Nanobody variants against a KaiA C-terminal domain-containing protein

The target was a KaiA C-terminal domain-containing protein from the Bacteroidota/Chlorobiota group, or possibly one domain of it.

Target sequence: MTDYRYILSDLKKHLQNKYGNSIKDVILFGSRARGDSMEFSDYDILIVLNTNYSWRDEDKILDLCYDIDLKYNILIDAHLISKNELNTIRGRQPVFINAIKSGIYA

Starting nanobody: QVQLVESGGGLVQAGGSLRLSCAASGSIFSIQRMGWYRQAPGKQRELVAAIYRGGGTLYGDFVKGRFTISRGNAKNTVYLQMNSLSVEDTAVYYCAARLRLEDEPFESYWGQGTQVTVSS

A model of the two together, with the target as the first chain:
Amino acid sequence: MTDYRYILSDLKKHLQNKYGNSIKDVILFGSRARGDSMEFSDYDILIVLNTNYSWRDEDKILDLCYDIDLKYNILIDAHLISKNELNTIRGRQPVFINAIKSGIYA
Amino acid sequence: QVQLVESGGGLVQAGGSLRLSCAASGSIFSIQRMGWYRQAPGKQRELVAAIYRGGGTLYGDFVKGRFTISRGNAKNTVYLQMNSLSVEDTAVYYCAARLRLEDEPFESYWGQGTQVTVSS
């Protein structure tokens, strides 16, 4: 329990070191957040951005996530969404709604 | 459509070696990572090894230096060299990739699995 909260905090700090205030939230969701994960399940993480982003920004953010993967010997499945996308068809998908409503925030 | 095809599994005696390969095909825009998971009967699926597009690697704790993941020269291909195998390594080994198609976000894809059986 405490280990994943520490990992989330470290990930958010790592992302903010590169992207500053563009990083709004880092949210753990899926089986690990619900407590029904298998021991070696990947970490489903939603990264909410204050700013719009390109696919090139997504690539760079995933590379930053892999620094955390290596540090903690875990696999992060990162999902990005901007604040502006939250009110669109994409933001209304259950995966994003459930992560925001019920996920564990860094 | 994305297809991950594993090969190289089979029967091997304890102490022996096997080399698994996995090739990803389809309209792939980019691959963040490829790797291997395994699942033995009645056990949970577990990470064996992963390799990232920057060359960094991860291994499950049980590997203890016995296995090595690498990229091949062939497009979107990875290998798992498995040495010093024991009966506890008997499992179905699955290739997995985190990749994106054009105009799509990154998602996880899985192969069908290849059986590795280690006899004593």
């Amino acid at each position: 329990m405490t280990d994943y909260r520490y990992i989330l905090s470290d990930l958010k700090k790592h992302l903010q070191n590169k992207y500053g205030n563009s990083i709004k939230d880092v949210i753990l969701f899926g089986s690990r957040a619900r407590g029904d994960s298998m021991e070696f399940s990947d970490y489903d993480i939603l990264i909410v951005l204050n700013t719009n982003y390109s696919w090139r920004d997504e690539d760079k953010i995933l590379d930053l996530c892999y620094d955390i993967d290596l540090k903690y010997n875990i696999l992060i499945d990162a999902h990005l969404i901007s604040k502006n996308e939250l009110n669109t068809i994409r933001g209304r998908q259950p995966v994003f709604i459930n992560a925001i409503k019920s996920g564990i925030y860094a | 459509q994305v297809q991950l095809v594993e090969s190289g599994g089979g029967l091997v005696q304890a102490g022996g070696s096997l080399r698994l390969s996995c090739a990803a095909s389809g309209s792939i825009f980019s691959i963040q990572r490829m790797g291997w998971y395994r699942q033995a009967p009645g056990k949970q699926r577990e990470l064996v090894a992963a390799i990232y597009r920057g060359g960094g690697t991860l291994y499950g704790d049980f590997v203890k230096g016995r296995f090595t993941i690498s990229r091949g020269n062939a497009k979107n291909t990875v290998y798992l060299q498995m040495n010093s195998l024991s009966v506890e390594d008997t499992a179905v080994y699955y290739c997995a990739a985190r990749l994106r198609l054009e105009d799509e976000p990154f998602e996880s894809y899985w192969g069908q699995g290849t059986q590795v059986t280690v006899s004593s």

The site took in a helical stretch of the target, where acidic E58, D59, D63 and D69 lay among W55, L62, Y66 and L70, along with a strand bearing L75 and D77 and nearby loops. Numbering is sequential along each chain and follows no antibody scheme. All structures and outcomes here were predicted by a model, and real binding may differ. Each variant was made from, and compared with, the best design so far, called the incumbent.

F106K put lysine in place of a CDR3 phenylalanine that rested against target E58 and L62. The mutation was a large predicted loss for binding. No reliable pose emerged, and one possible reason is that a charged tip suited the hydrophobic L62 poorly.

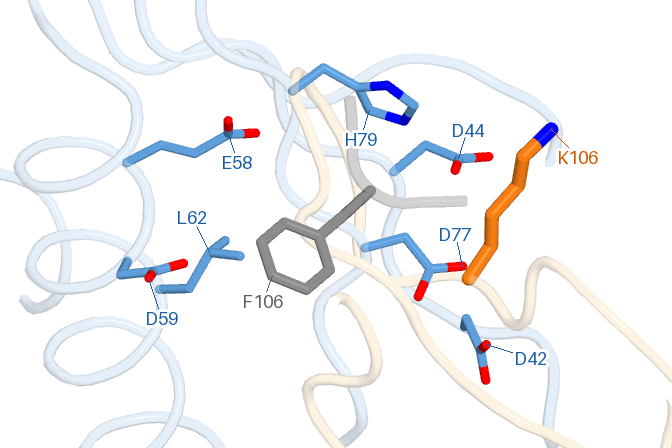
F106K overlaid on the incumbent's pose, with the old side chain gray, the new one orange and target residues, including E58 and L62, blue. Throughout, dashed lines are the polar contacts of just the one model drawn; the text counts only contacts that most of the models share.

R53N and L58Q changed CDR2, where R53 formed salt bridges with target D59 and D63 and L58 lay against target D69 and L70. Against the incumbent, predicted binding was far weaker. The nanobody could not be placed with confidence. Lost charge pairing was a plausible cause, though the mutations were not separated.

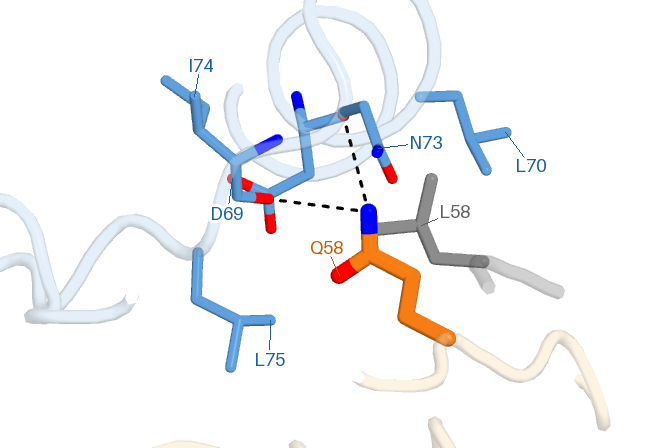
L58Q beside target D69, L70 and N73.

R98S shortened a CDR3 arginine that contacted target D77 and hydrogen-bonded to the backbone of A78. Following the mutation, the modelled complex was about equally stable, and the incumbent stayed. S98 hydrogen-bonded to target Y66, while binder R33 traded its salt bridge with D77 for one with D69. The new contacts may have offset those lost.

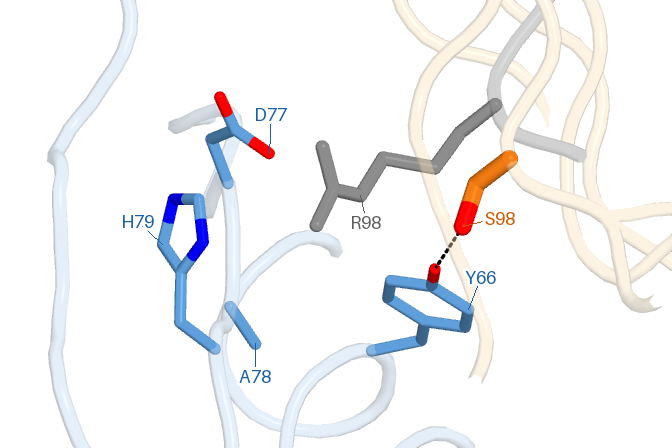
R98S with target Y66, D77 and A78.

R98Y gave the same position, next to target D77 and A78, an aromatic ring. The expected effect on affinity was beneficial, and this variant became the incumbent. Y98 kept the arginine's contacts and added a hydrogen bond to target H79. Binder T57, R100 and S108 gained polar contacts with target Y66, E58 and D77 respectively, although binder F29 left W55. A rigid ring with a hydroxyl probably fitted the strand better than a flexible arginine.

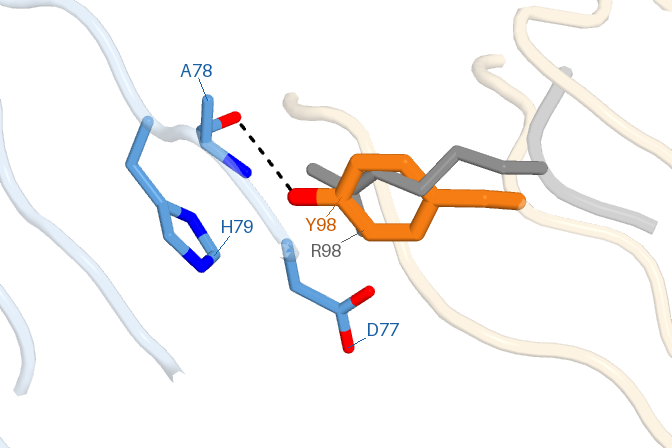
R98Y with target D77, A78 and H79.

R33K, G56N and F106E came together. In CDR1, R33 paired with target D42 and D77, leaned on L75 and hydrogen-bonded to the I76 backbone. Binder G56 grazed Y66, and F106 covered E58 and L62. When these mutations were introduced, the predicted complex was far weaker, with no dependable pose. Placing glutamate near target E58 may have hurt, as may losing arginine's reach.

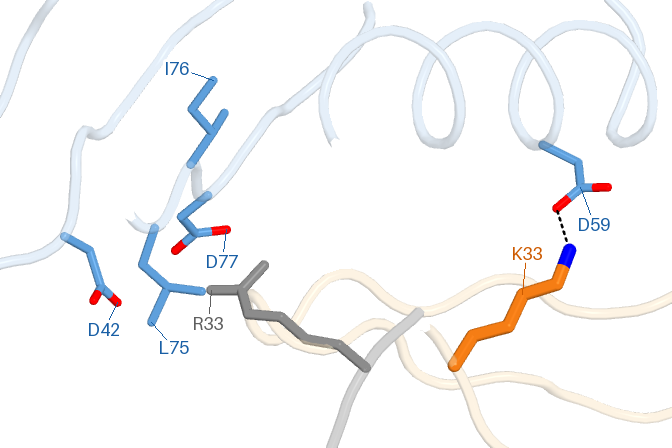
R33K among target D42, L75, I76 and D77.

Y98W and R100Y altered CDR3, where Y98 contacted target D77, A78 and H79 and R100 formed a salt bridge with E58. The computed verdict was a gain, and both were carried forward. The pose shifted, leaving W98 against target L75 and Y100 hydrogen-bonded to E58. Binder F29 returned to W55, Q32 moved from L62 to D59 and Y66, and R33 gave up D42 and D77. The broad indole may have suited the hydrophobic L75, but this comparison could not divide the credit.

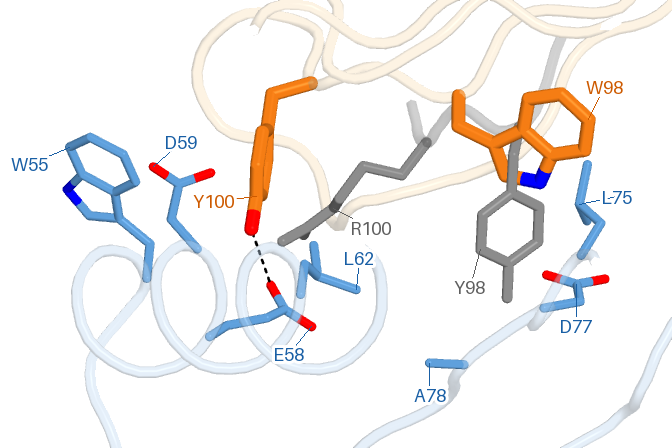
Y98W and R100Y with target W55, E58, L75 and D77.

R53Q, L58F and W98Y replaced the arginine paired with target D59 and D63, a leucine now only skimming D69, N73 and I74, and the tryptophan on L75. Together they were a large predicted loss for binding, and no trustworthy pose remained. Tyrosine had already served at position 98, which cast some suspicion on the CDR2 changes.

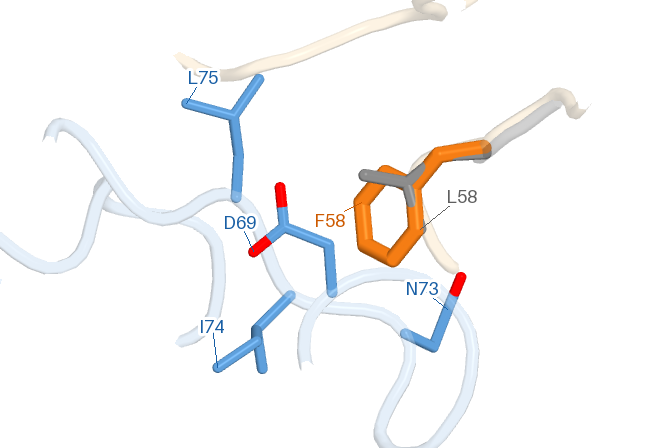
L58F overlaid on the incumbent's pose near target D69, N73 and I74.

W98R restored the starting arginine where tryptophan lay on target L75. Relative to the incumbent, modelled binding was far weaker. R98 made a salt bridge with target D77 and bonded to the A78 backbone, but hydrogen bonds from binder Y59 to N73 and from Y100 to E58 disappeared. Aromatic packing here seemed worth more than an extra charge pair.

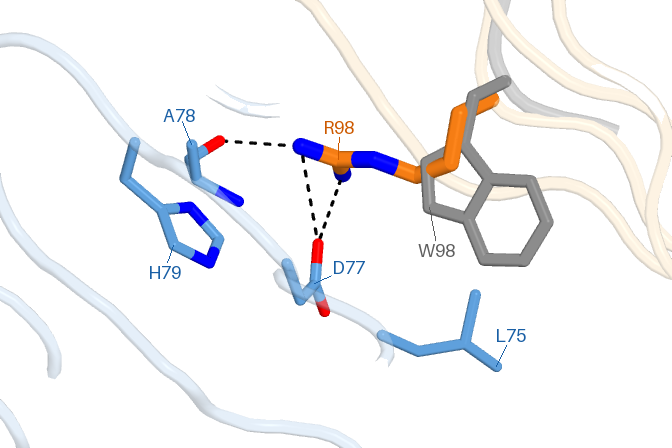
W98R with target L75, D77 and A78.

F106V put a small branched side chain in place of the ring touching target L62. Following this mutation, the complex was predicted to be much less stable. Its pose was uncertain, and valine may have been too small to maintain the packing in this version of CDR3.

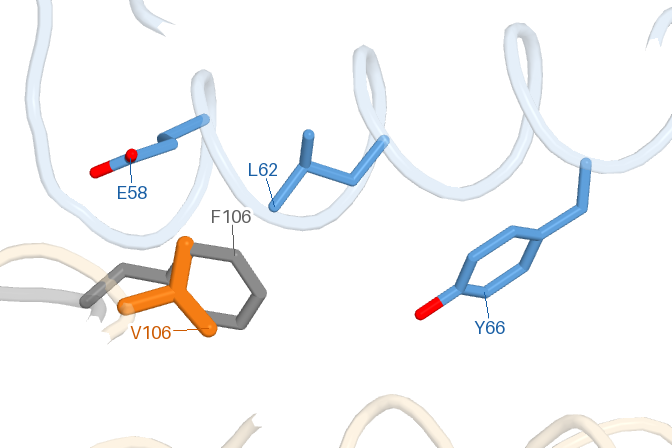
F106V with target E58, L62 and Y66.

Y100R exchanged the tyrosine hydrogen-bonded to target E58 for the original arginine. The expected effect on affinity was strongly detrimental. R100 formed a salt bridge with E58 and binder R33 regained D77, but Q32 and R33 both left target Y66, and Q32 swapped D59 for L62. Tyrosine had perhaps helped to hold the shifted pose in this background.

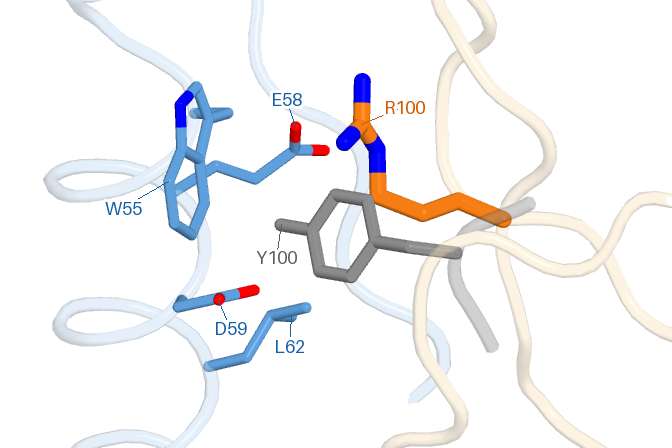
Y100R with target W55, E58 and D59.

R53E and Y100V reversed the charge facing target D59 and D63 and removed the tyrosine bonded to E58. With both introduced, the modelled complex was far weaker and had no well-defined pose. Repulsion between the glutamate and the two aspartates was a likely contributor, and valine's side chain could offer no hydrogen bond.

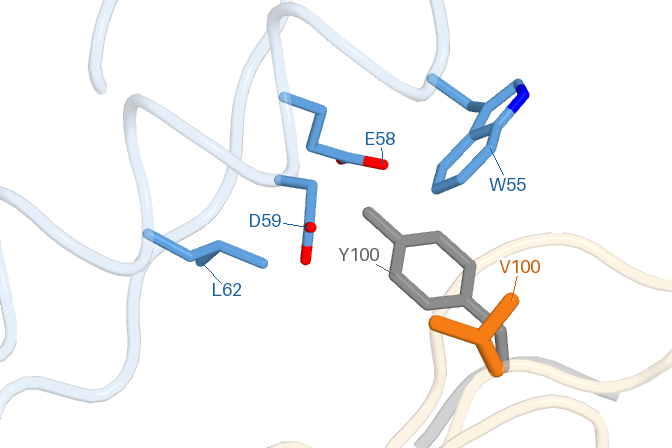
Y100V overlaid on the incumbent's pose near target W55 and E58.

R33G removed a side chain that now lay against target Y66 and L75, paired with D69 and bonded to the I76 backbone. The predicted verdict was a large loss. No convincing pose was found, presumably because glycine supplied neither the packing nor the charge.

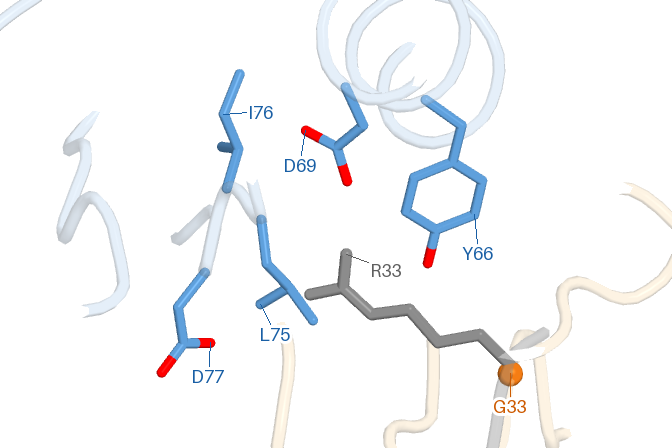
R33G overlaid on the incumbent's pose with target Y66, D69, L75 and I76.

R53G took away the arginine bridging target D59 and D63. This alone was a large computed loss for binding. G53 made no lasting contact, and binder Y100 lost its bond to E58, although framework E46 picked up target F40. The result supported the inference that the two aspartates needed a positive partner.

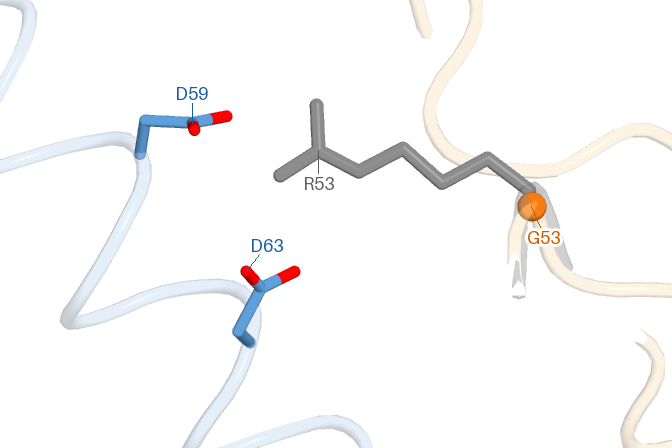
R53G opposite target D59 and D63.

R33K and L58D changed the arginine contacting target Y66, D69, L75 and I76 and the leucine brushing D69, N73 and I74. Compared with the incumbent, expected binding was far weaker, and the pose was unresolved. Lysine may have been a poor substitute for arginine's flat guanidinium group, or the new aspartate may have repelled target D69.

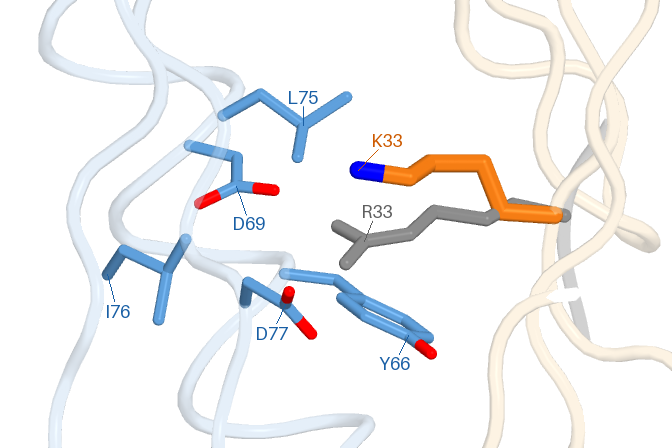
R33K overlaid on the incumbent's pose with target Y66, D69 and I76.

G56S, W98Y and F106R altered a glycine just reaching target L70 and the rings resting on L75 and L62. Following these mutations, the predicted complex was much less stable and could not be posed reliably. As with lysine and glutamate, a charge at position 106 may have been unwelcome, though the other changes could also have contributed.

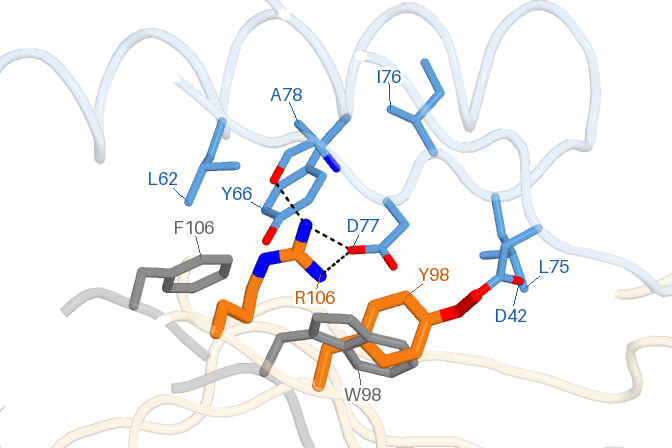
F106R and W98Y with target L62, Y66, L75 and D77.

F29Y, A50V and R53Q changed the CDR1 ring on target W55, a CDR2 alanine at the edge of L75 and the arginine paired with D59 and D63. The computed effect on affinity was strongly detrimental. There was no credible pose to inspect, but the result matched the other variants lacking R53.

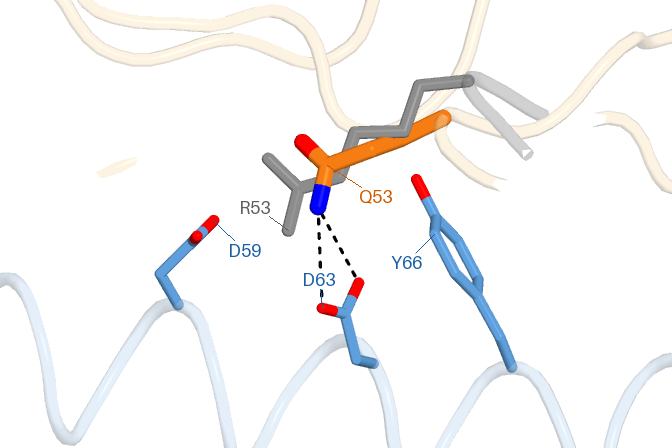
R53Q with target D59, D63 and Y66.

R33L and F106M put aliphatic side chains in place of the arginine at target Y66, D69, L75 and I76 and the ring at L62. When they were introduced, the predicted complex was far weaker, with its geometry left in doubt. Leucine could not reproduce the arginine's polar bonds, which may have accounted for the loss.

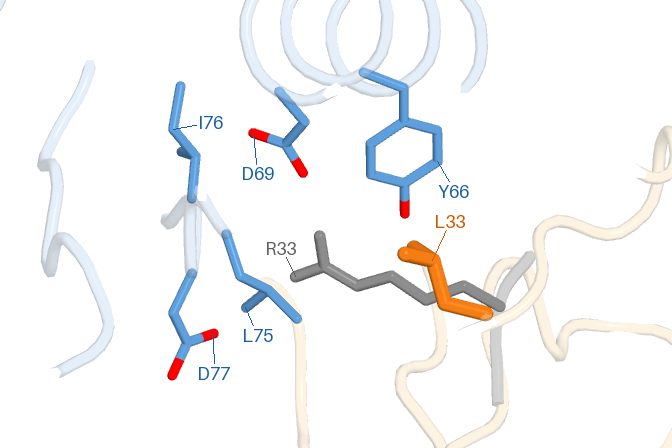
R33L overlaid on the incumbent's pose with target Y66, D69 and L75.

G56D, Y100R and F106V changed the glycine grazing target L70, the tyrosine bonded to E58 and the phenylalanine on L62. The predicted verdict was a gain, and the variant became the incumbent. D56 settled against L70, which binder Y52 released. R100 lay on target W55 and formed salt bridges with E58 and D59. V106 touched E58 and L62 and hydrogen-bonded to E58 through its backbone, while binder W98 gained a bond to D77.

Y100R and F106V had each been far worse alone, so their effects depended on context. The smaller valine may have let CDR3 sit where arginine could reach both acids, but G56D was never tested separately and its share remained unknown.

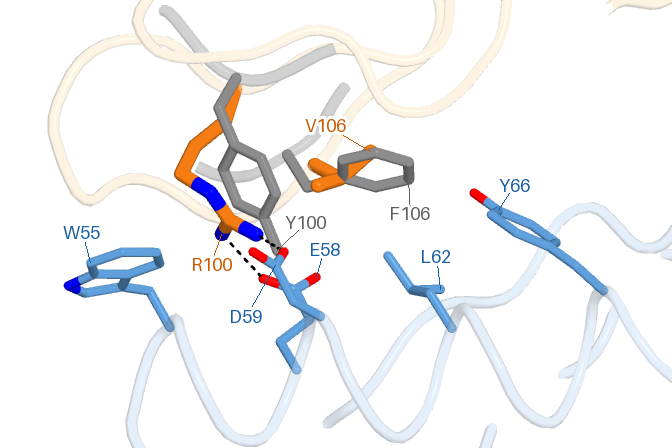
Y100R and F106V with target W55, E58, D59 and L62.

Q32Y, W98T and D103N replaced a CDR1 glutamine contacting target D59 and Y66, the tryptophan at L75 and D77, and a CDR3 aspartate in marginal contact with W55. The combination was a large predicted loss for binding. Y32 kept the D59 hydrogen bond and pressed against D59, L62 and Y66, but T98 only brushed Y66 and N103 had no consistent partner. Binder S108 gained a bond to D77, while V106 lost its bond to E58. Removing the indole was a plausible cause, though it was not isolated.

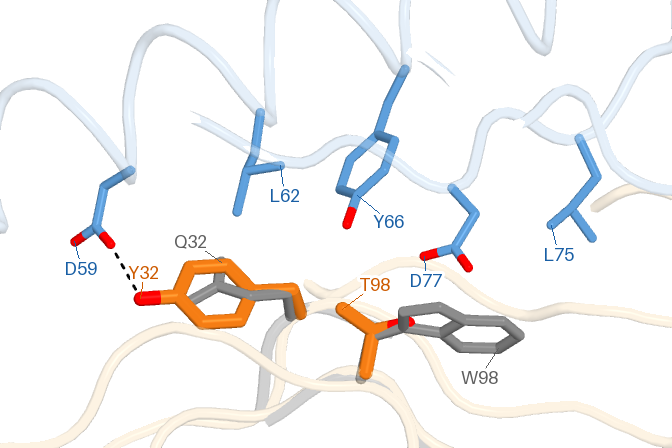
Q32Y and W98T with target D59, L62, Y66, L75 and D77.

The best design overall was the variant made with G56D, Y100R and F106V. It differed from the start by G56D, R98W and F106V, and was predicted to bind far better, with a confidently modelled interface.

Final nanobody: QVQLVESGGGLVQAGGSLRLSCAASGSIFSIQRMGWYRQAPGKQRELVAAIYRGGDTLYGDFVKGRFTISRGNAKNTVYLQMNSLSVEDTAVYYCAAWLRLEDEPVESYWGQGTQVTVSS

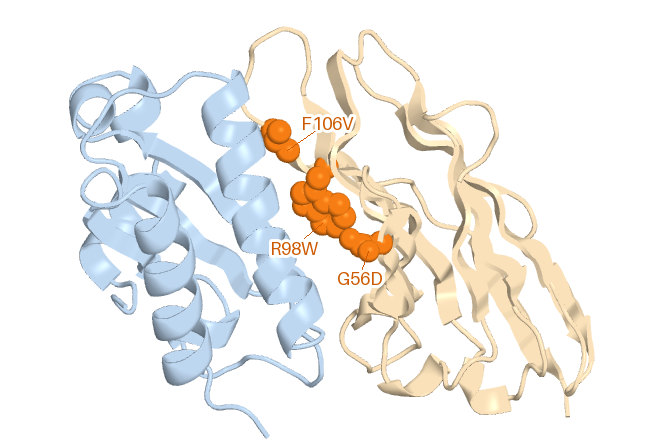
The whole final complex, with the target pale blue, the binder pale orange and side chains that differ from the start as orange spheres.

The predictions favored a binder that met this target's acidic residues with arginines while covering the hydrophobic residues between them. Binder R53 paired with target D59 and D63, and R33 combined a salt bridge to D69 with packing on Y66 and L75. Every variant that replaced either fared far worse, including those with lysine at position 33. Position 98 did best with a large aromatic side chain against the strand around target L75 and D77. Binder F29, Q32 and Y52 and framework Y37 and L47 supplied further contacts, though none was tested alone.

Binder positions 56, 100 and 106 were best chosen as a set. Y100 worked with G56 and F106, while R100 with D56 and V106 was predicted to be better still. The models argued against removing either key arginine, placing a charge at position 106 beside target L62, giving up the ring at position 98, or assuming that an added salt bridge would repay contacts lost elsewhere.